An arginine on one of the target's helices sits in the thick of this binding site, with acidic side chains nearby and a cluster of hydrophobic residues beside it. The target is a bacterial protein of the antibiotic biosynthesis monooxygenase family, and the binder is a nanobody. All the structures here are computed, and every change in binding is a model's assessment of a predicted interface, with nothing measured.

Target sequence: MFIAVYEFDVKEGRESAFRAAWVEVTEAIYAQCGSLGSRLHSTNRPNIFVGYAQWPSRAQWEKDHVLLGEGYERARATMRDCLVSSKTIHELEVCDDYLQSEAAER

Starting nanobody: QVKLEESGGGLVQAGGSLRLSCAASGRTFGIDSMGWFRQTPGKERELVAAIYLRSGGTHYADSVKGRFTISRDNAKSTVYLQMNSLKPEDTAVYYCAAETHSRFTEYWGPGTQVTVSS

In silico complex, binder last:
């Protein structure tokens, strides 16, 4: 399992618009690109958010995906306009996994 | 691994027109969109226009709608910004940008100055 970690530097006052746009973008990526899902995190640094994305493999993550939809395109443009910058800060392969399952295993 | 080179900037009088070009070269595989941002001193870059390379869909900032048109030449991986009815407020450094869809990787050109005199 491959993990991509992204750092998003969000323009002051655009945090809510960024988060709403990010949700629309990640849903399209999940629906169309074969990702295993993602999380967005606030941090202890002002305006810095961290994205965590799970993928079956690095190859699936790097693939030339075709993403379509006017809603996706609008949300992607909004997301970019909310950003000062974005970058991939880590590219990870899971080597040992001790995460506990959610309540569904209780 | 993607190189973007802008051209077409310069000095123009208010009400005039300019056409910016951005040529993408190198490893262009996976680029989802290309577009233009602009920046004035002391302010953050703002999105001006974007084009989605697979659909041809476009997006414009409200401040430029009806005046600016983004387009592309599919044969050359080149994107154009036609800027009409230019105003002094359009004075900025204009940056070409490209983005990959699932990786959020951004590529930027060095920028080209556009100066609109009143």
């Amino acid at each position: 399992m491959f993990i991509a970690v992204y750092e998003f530097d969000v323009k002051e006052g655009r945090e809510s618009a960024f988060r709403a746009a990010w949700v629309e973008v990640t849903e399209a990526i999940y629906a169309q690109c074969g990702s295993l899902g993602s999380r967005l995190h606030s941090t202890n640094r002002p305006n810095i958010f961290v994205g965590y994305a799970q993928w079956p493999s690095r190859a699936q993550w790097e693939k030339d995906h075709v993403l379509l939809g006017e809603g996706y395109e609008r949300a992607r443009a909004t997301m970019r306009d909310c950003l000062v910058s974005s970058k991939t800060i880590h590219e990870l392969e899971v080597c040992d996994d001790y995460l506990q399952s959610e309540a569904a295993e209780r | 691994q993607v190189k973007l080179e802008e051209s077409g900037g310069g000095l123009v009088q208010a009400g005039g027109s300019l056409r910016l070009s951005c040529a993408a070269s190198g490893r262009t595989f996976g680029i989802d969109s290309m577009g233009w941002f602009r920046q004035t001193p002391g302010k953050e870059r703002e999105l001006v226009a974007a084009i989605y390379l697979r659909s041809g869909g476009t997006h414009y900032a409200d401040s430029v709608k009806g005046r600016f048109t983004i387009s592309r030449d599919n044969a050359k991986s080149t994107v154009y910004l036609q800027m009409n009815s230019l105003k002094p407020e359009d004075t900025a450094v204009y940056y070409c940008a490209a983005e990959t869809h699932s990786r959020f990787t951004e590529y930027w050109g060095p920028g080209t100055q556009v100066t609109v005199s009143s």

Numbering runs sequentially along each chain, with no antibody scheme applied. The arginine is target Arg76. At the start it meets the binder's CDR2 and CDR3, including Phe104, which also lies against target Tyr6, Phe8, Val25, Ile29 and Met79. Each round mutates the working design, the best one so far, and is compared with it.

## Round 1: Tyr52Phe

With Tyr52Phe, the binder is predicted to hold the target more tightly. In CDR2, Tyr52 rests against target Glu73 and Arg76 and hydrogen bonds to the backbone of Glu73 and Ala77. Phenylalanine keeps the ring contacts and gives up those bonds. Perhaps the hydroxyl never repays the cost of shedding its water. Phe52 enters the working design.

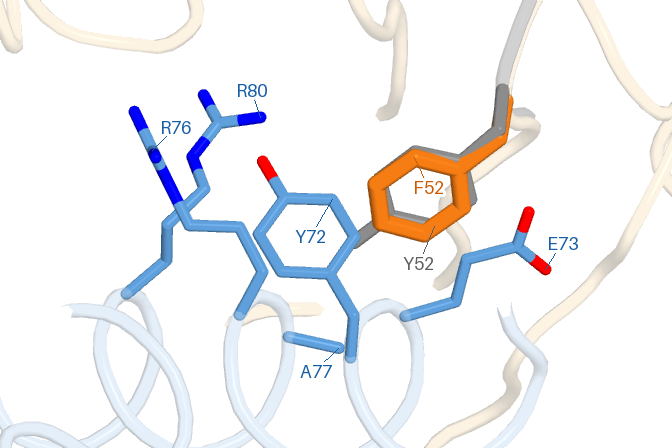
Tyr52Phe near target Glu73, Arg76 and Ala77, with the old side chain gray, the new one orange and target residues blue. The close-ups each come from a single predicted structure, whose polar contacts are dashed; the text counts only contacts that most of the models share.

## Round 2: Thr105Asp

Predicted binding by the Thr105Asp variant resembles that of the working design. Thr105, in CDR3, has no stable target contact, and aspartate only grazes target Thr88. Binder Glu106 picks up a hydrogen bond to target Ser86 without evident benefit, and the mutation is not kept.

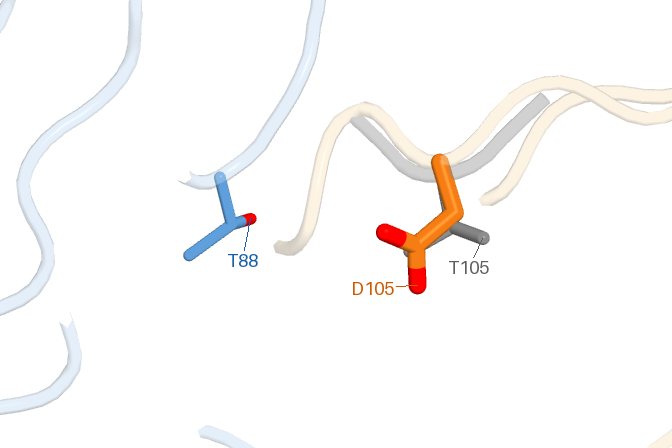
Thr105Asp beside target Thr88.

## Round 3: Phe52Val

Phe52Val greatly weakens predicted binding. The model cannot place this variant reliably, so there are no new contacts to read. A short, branched valine probably cannot replace the broad surface that the ring lays against target Glu73 and Arg76, which suggests that hydrophobicity alone is not enough. Phe52 stays.

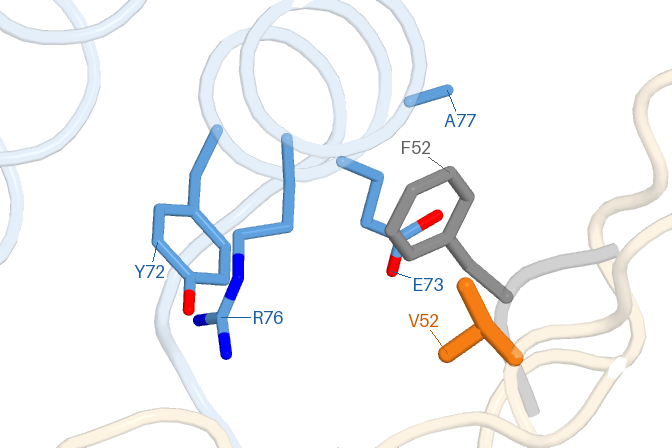
Phe52Val with target Tyr72, Glu73, Arg76 and Ala77.

## Round 4: Phe29Gln

Relative to the working design, Phe29Gln makes the modelled interaction neither stronger nor weaker. The CDR1 phenylalanine leans on target Lys63 and Asp64, while glutamine just brushes Asp64. Binder Arg54 loses its salt bridge to Asp64, and binder Arg103 gains a hydrogen bond to the backbone of target Glu62. This polar loop seems to have little need of a ring, but the mutation is not adopted.

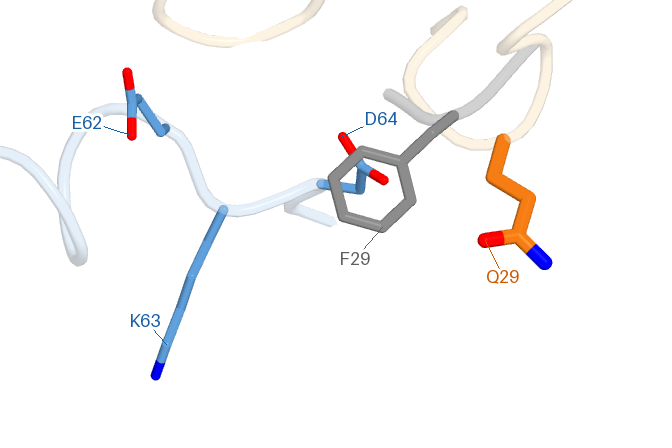
Phe29Gln near target Glu62, Lys63 and Asp64.

## Round 5: Phe29Lys/Gly57Arg/His59Arg

By the computation, Phe29Lys/Gly57Arg/His59Arg appears to compromise binding severely. Beforehand, binder Phe29 meets target Lys63 and Asp64, while in CDR2 Gly57 skims target Glu73 and His59 rests on target Ala77. Afterwards, no dependable binding geometry emerges. Long cationic side chains could be repelled by target Lys63 or Arg76, or replacing the glycine could distort CDR2. The causes cannot be separated, and all three mutations are dropped.

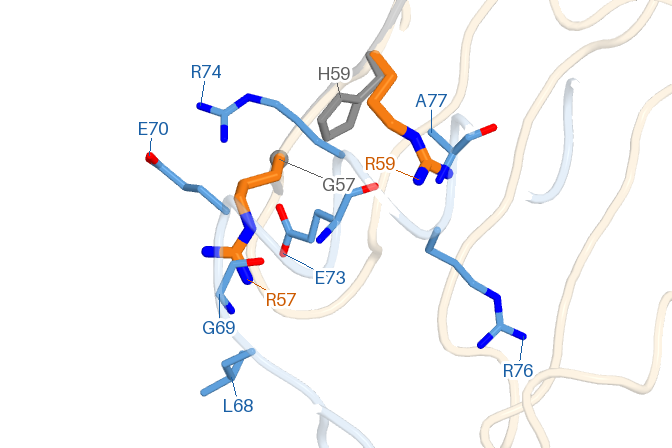
Gly57Arg and His59Arg near target Glu73, Arg74, Arg76 and Ala77, with the variant laid onto the earlier design's pose.

## Round 6: Ser102Asp

For binding the target, Ser102Asp is expected to make the binder inferior to the working design. Ser102, in CDR3, sits against target Trp55 and hydrogen bonds to the backbone of target Trp61. Aspartate loses both interactions and touches target His65, keeping the main-chain bond to target Tyr6. Binder His101 also loses its bond to the His65 backbone, though Glu106 gains one to target Ser86. A carboxylate is probably costly to bury among these aromatic residues, and it is not kept.

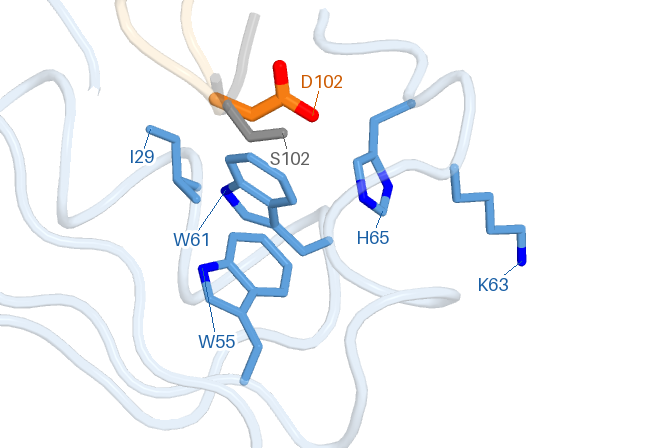
Ser102Asp among target Ile29, Trp55, Trp61 and His65.

## Round 7: Glu99Asp/Ser102Pro/Thr105Asp

As for Glu99Asp/Ser102Pro/Thr105Asp, this binder is predicted to grip the target more tightly. All three mutations lie in CDR3. Glu99 pairs with target Arg76 and Arg80, whereas the shorter aspartate reaches only Arg80. Pro102 gives up the serine's bond to target Trp61, keeps the main-chain bond to Tyr6, and nestles against Ile29, Trp55 and His65. Asp105 now hydrogen bonds to both the side chain and backbone of target Thr88.

The neighbors adjust too: binder Glu106 engages target Ser85 and Ser86, and binder His101 lets go of His65 and bonds to Arg76 through its side chain instead of its backbone. Proline may suit the nonpolar recess and stiffen the loop, but no single mutation can be credited, and Thr105Asp alone was neutral. All three are carried forward.

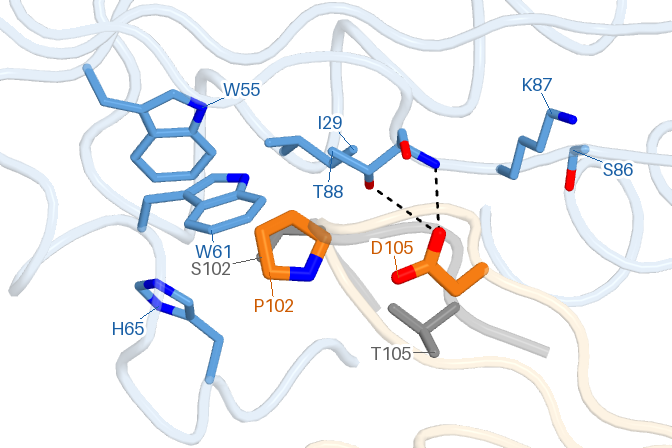
Ser102Pro and Thr105Asp with target Ile29, Trp55, His65 and Thr88.

## Round 8: Phe29Ser

Computed binding by the Phe29Ser variant is much like that of the working design. Serine trades the ring's contacts with target Lys63 and Asp64 for a hydrogen bond to Asp64, whose salt-bridge partner switches from binder Arg54 to binder Arg27. As with glutamine, this edge appears to accommodate a polar residue by rearranging. Phe29 remains.

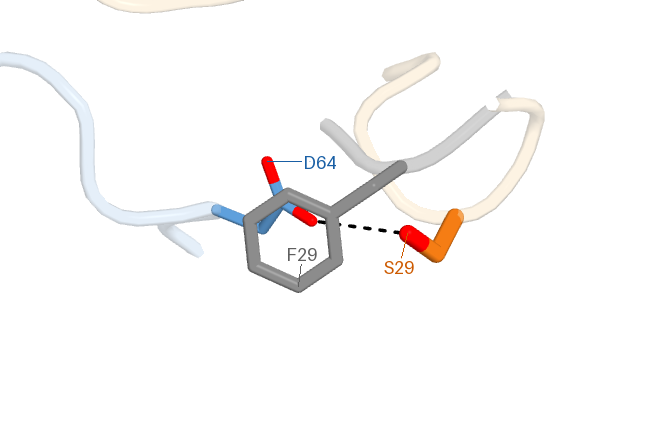
Phe29Ser beside target Asp64, with the old binder laid onto the new pose.

## Round 9: Phe52Tyr/Pro102Ala/Asp105Thr

Phe52Tyr/Pro102Ala/Asp105Thr sharply weakens modelled binding. Tyr52 recovers its bonds to the backbone of target Glu73 and Ala77. Ala102 keeps target Tyr6, Trp55 and His65 but loses Ile29. Thr105 retains only a faint touch on target Thr88 in place of the aspartate's hydrogen bonds, and binder Glu106 slips off target Ser85. Round 1 makes the tyrosine a suspect, but this variant cannot apportion the blame. None of it is kept.

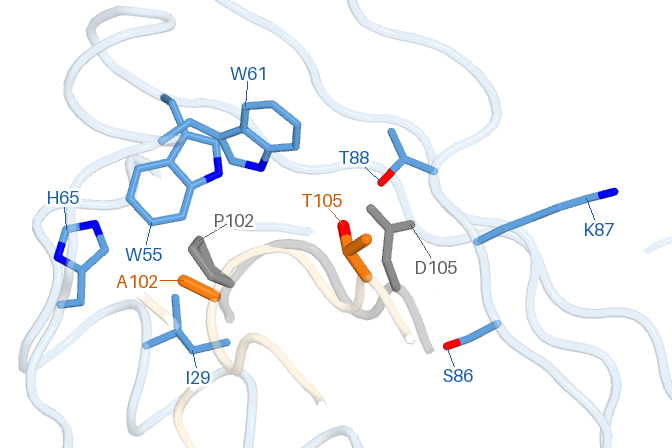
Pro102Ala and Asp105Thr with target Ile29, Trp55, His65 and Thr88.

## Round 10: Arg54Ser

Compared with the working design, Arg54Ser leaves the predicted interaction about as strong. The CDR2 arginine forms a salt bridge with target Asp64 and lies along Val66, while serine hardly reaches Val66 and Leu68. Water often competes well with salt bridges at the edge of an interface, which may be why this one is dispensable, as rounds 4 and 8 hinted. Arg54 stays.

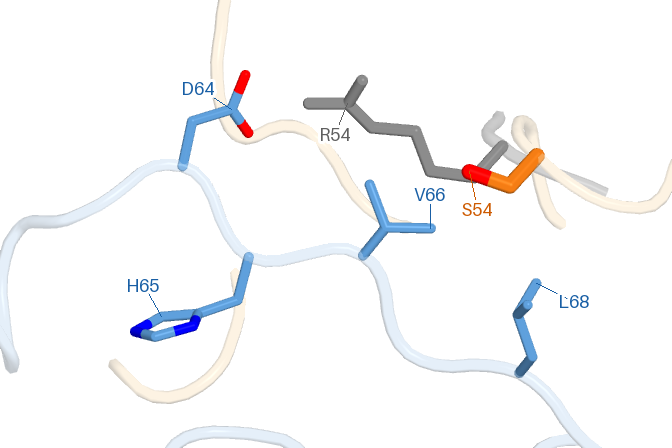
Arg54Ser near target Asp64, Val66 and Leu68.

## Round 11: Pro102Ala

According to the model, Pro102Ala appears to be neutral. Alanine keeps the main-chain bond to target Tyr6 and the contact with Trp55, but loses Ile29 and His65. Binder His101 may compensate, returning to His65 and again bonding to target Arg76 through its backbone. Proline's ring thus seems optional, and the loss in round 9 more likely involves Phe52Tyr, Asp105Thr or the combination. The working design keeps Pro102.

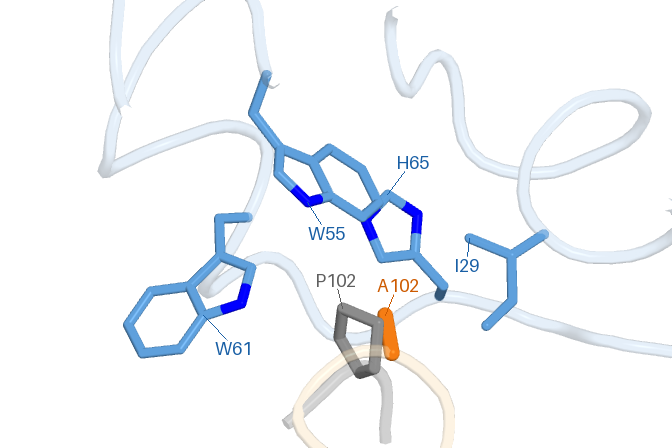
Pro102Ala among target Ile29, Trp55, Trp61 and His65.

## Round 12: His101Ile

In terms of predicted binding, His101Ile makes the binder superior to the working design. The CDR3 histidine touches target Ile29, Leu67 and Tyr72 and hydrogen bonds to Arg76. Isoleucine gives up that bond and fits against Ile29, Leu67 and Arg76. An aliphatic side chain plausibly suits this greasy patch better than a polar ring does. Binder Asp32 also settles against Tyr72, and binder Arg103 gains a salt bridge to target Glu91, either of which may help. Ile101 is carried forward.

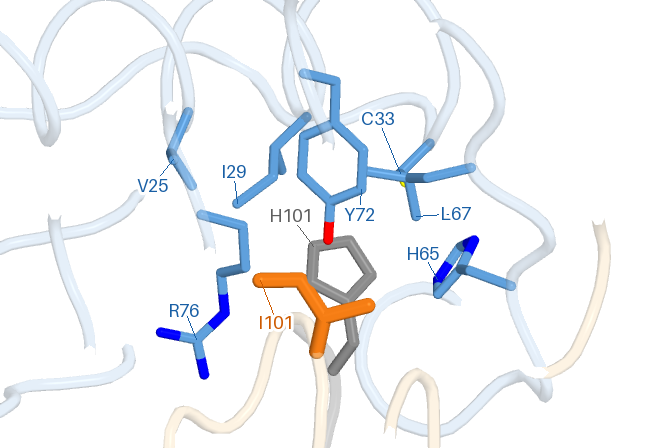
His101Ile with target Ile29, Leu67, Tyr72 and Arg76.

## Round 13: Pro102Tyr

With Pro102Tyr, the binder is predicted to hold the target more loosely. Proline in the working design contacts target Ile29, Trp55, Trp61 and His65. Tyrosine keeps the main-chain bond to target Tyr6 and adds one to Trp61, but lies against Trp61 and Glu62, away from Ile29 and Trp55. Binder Ile101 picks up His65, while Asp32 loses its close fit with target Tyr72. The ring is probably too large for a recess that accepts serine, alanine and proline. Pro102 stays.

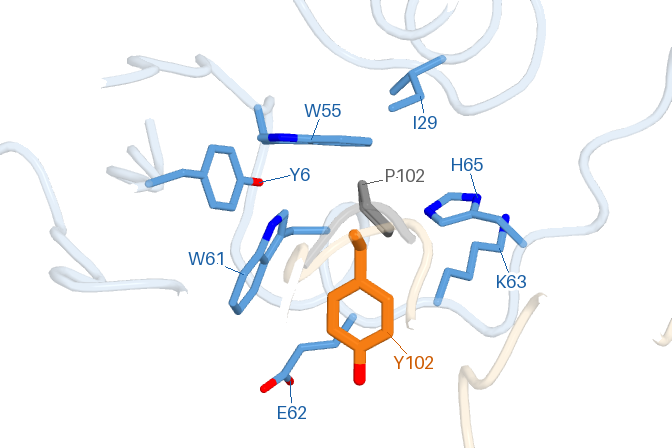
Pro102Tyr with target Tyr6, Ile29, Trp55, Trp61 and Glu62.

## Round 14: Asp99Glu

Binding by the Asp99Glu variant is computed to be similar to that of the working design. The longer acid reaches target Arg76 as well as Arg80, but binder Glu106 loses its close fit against Arg80 and Ser86. These changes may offset each other. Either acid appears to serve, and Asp99 is retained.

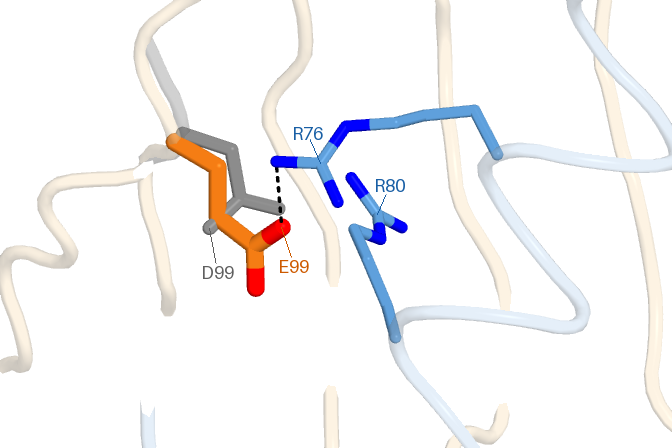
Asp99Glu with target Arg76 and Arg80.

## Round 15: Ile101Val

Ile101Val leaves predicted binding essentially unchanged. Though a carbon shorter, valine meets the same target residues, Ile29, Leu67 and Arg76. Around it, binder Ser33 gains a hydrogen bond to target Arg80 and Asp99 a salt bridge to Arg76, while Glu106 loses its Arg80 salt bridge and a bond to Ser86. Branched, nonpolar character seems to matter more than exact length. Ile101 stays.

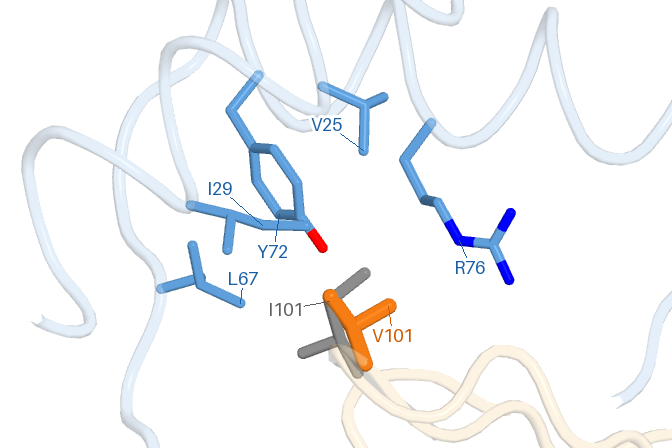
Ile101Val with target Ile29, Leu67 and Arg76.

## Round 16: Gly57Pro

Relative to the working design, Gly57Pro makes the predicted interaction far weaker. Proline presses against target Glu73, which glycine only skims. Binder Thr100 gains a main-chain bond to target Arg76, and framework Leu47 loses contact with target Ala77. These modest shifts do not explain so large a drop. CDR2 may need a backbone shape that glycine allows and proline forbids, which would also fit round 5. Gly57 stays.

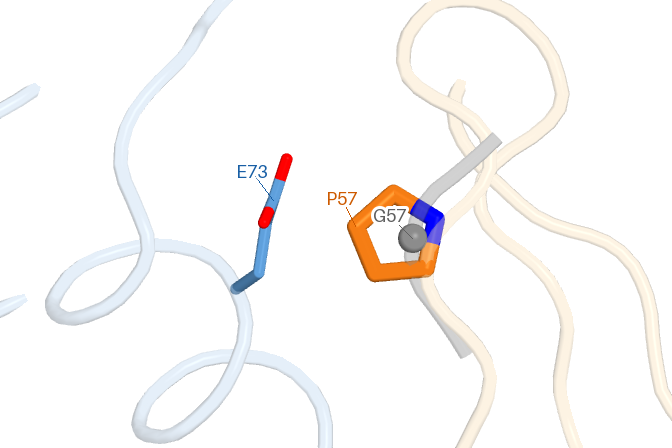
Gly57Pro beside target Glu73.

## What the target favors

The best design overall is the one from round 12. It carries Tyr52Phe/Glu99Asp/His101Ile/Ser102Pro/Thr105Asp and is predicted to bind far better than the starting nanobody, with a confidently modelled interface.

Final sequence: QVKLEESGGGLVQAGGSLRLSCAASGRTFGIDSMGWFRQTPGKERELVAAIFLRSGGTHYADSVKGRFTISRDNAKSTVYLQMNSLKPEDTAVYYCAADTIPRFDEYWGPGTQVTVSS

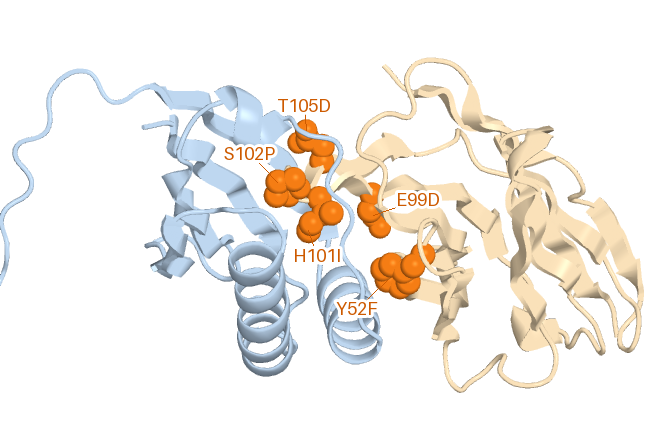
The whole final complex, with the target pale blue, the binder pale orange and the side chains that differ from the start as orange spheres.

The predictions favor a nonpolar center built mainly from CDR3. Binder position 101 does well with isoleucine or valine against target Ile29 and Leu67. Position 102 suits a small, uncharged residue such as proline or alanine beside target Trp55. Phe104 occupies the hydrophobic cluster around target Phe8 and Met79, though it was never varied, so its importance is inferred from contacts. In CDR2, phenylalanine is preferred at 52, against target Glu73 and Arg76, and glycine is the safe choice at 57.

Around that center, either acid at binder 99 can pair with target Arg80. Asp105 is worth keeping for its bonds to target Thr88, although its own contribution is unproven. Binder positions 29 and 54 tolerate the neutral polar replacements tried, and framework Leu47, Phe37 and Trp108 add untested contacts along the target's helix.

The predictions argue against valine or a return to tyrosine at 52, aspartate or tyrosine at 102, proline at 57, and the combined positive charges at 29, 57 and 59. They also warn against prizing hydrogen bonds for their own sake: at both 52 and 101, the favored side chain gives up polar bonds for a purely nonpolar fit.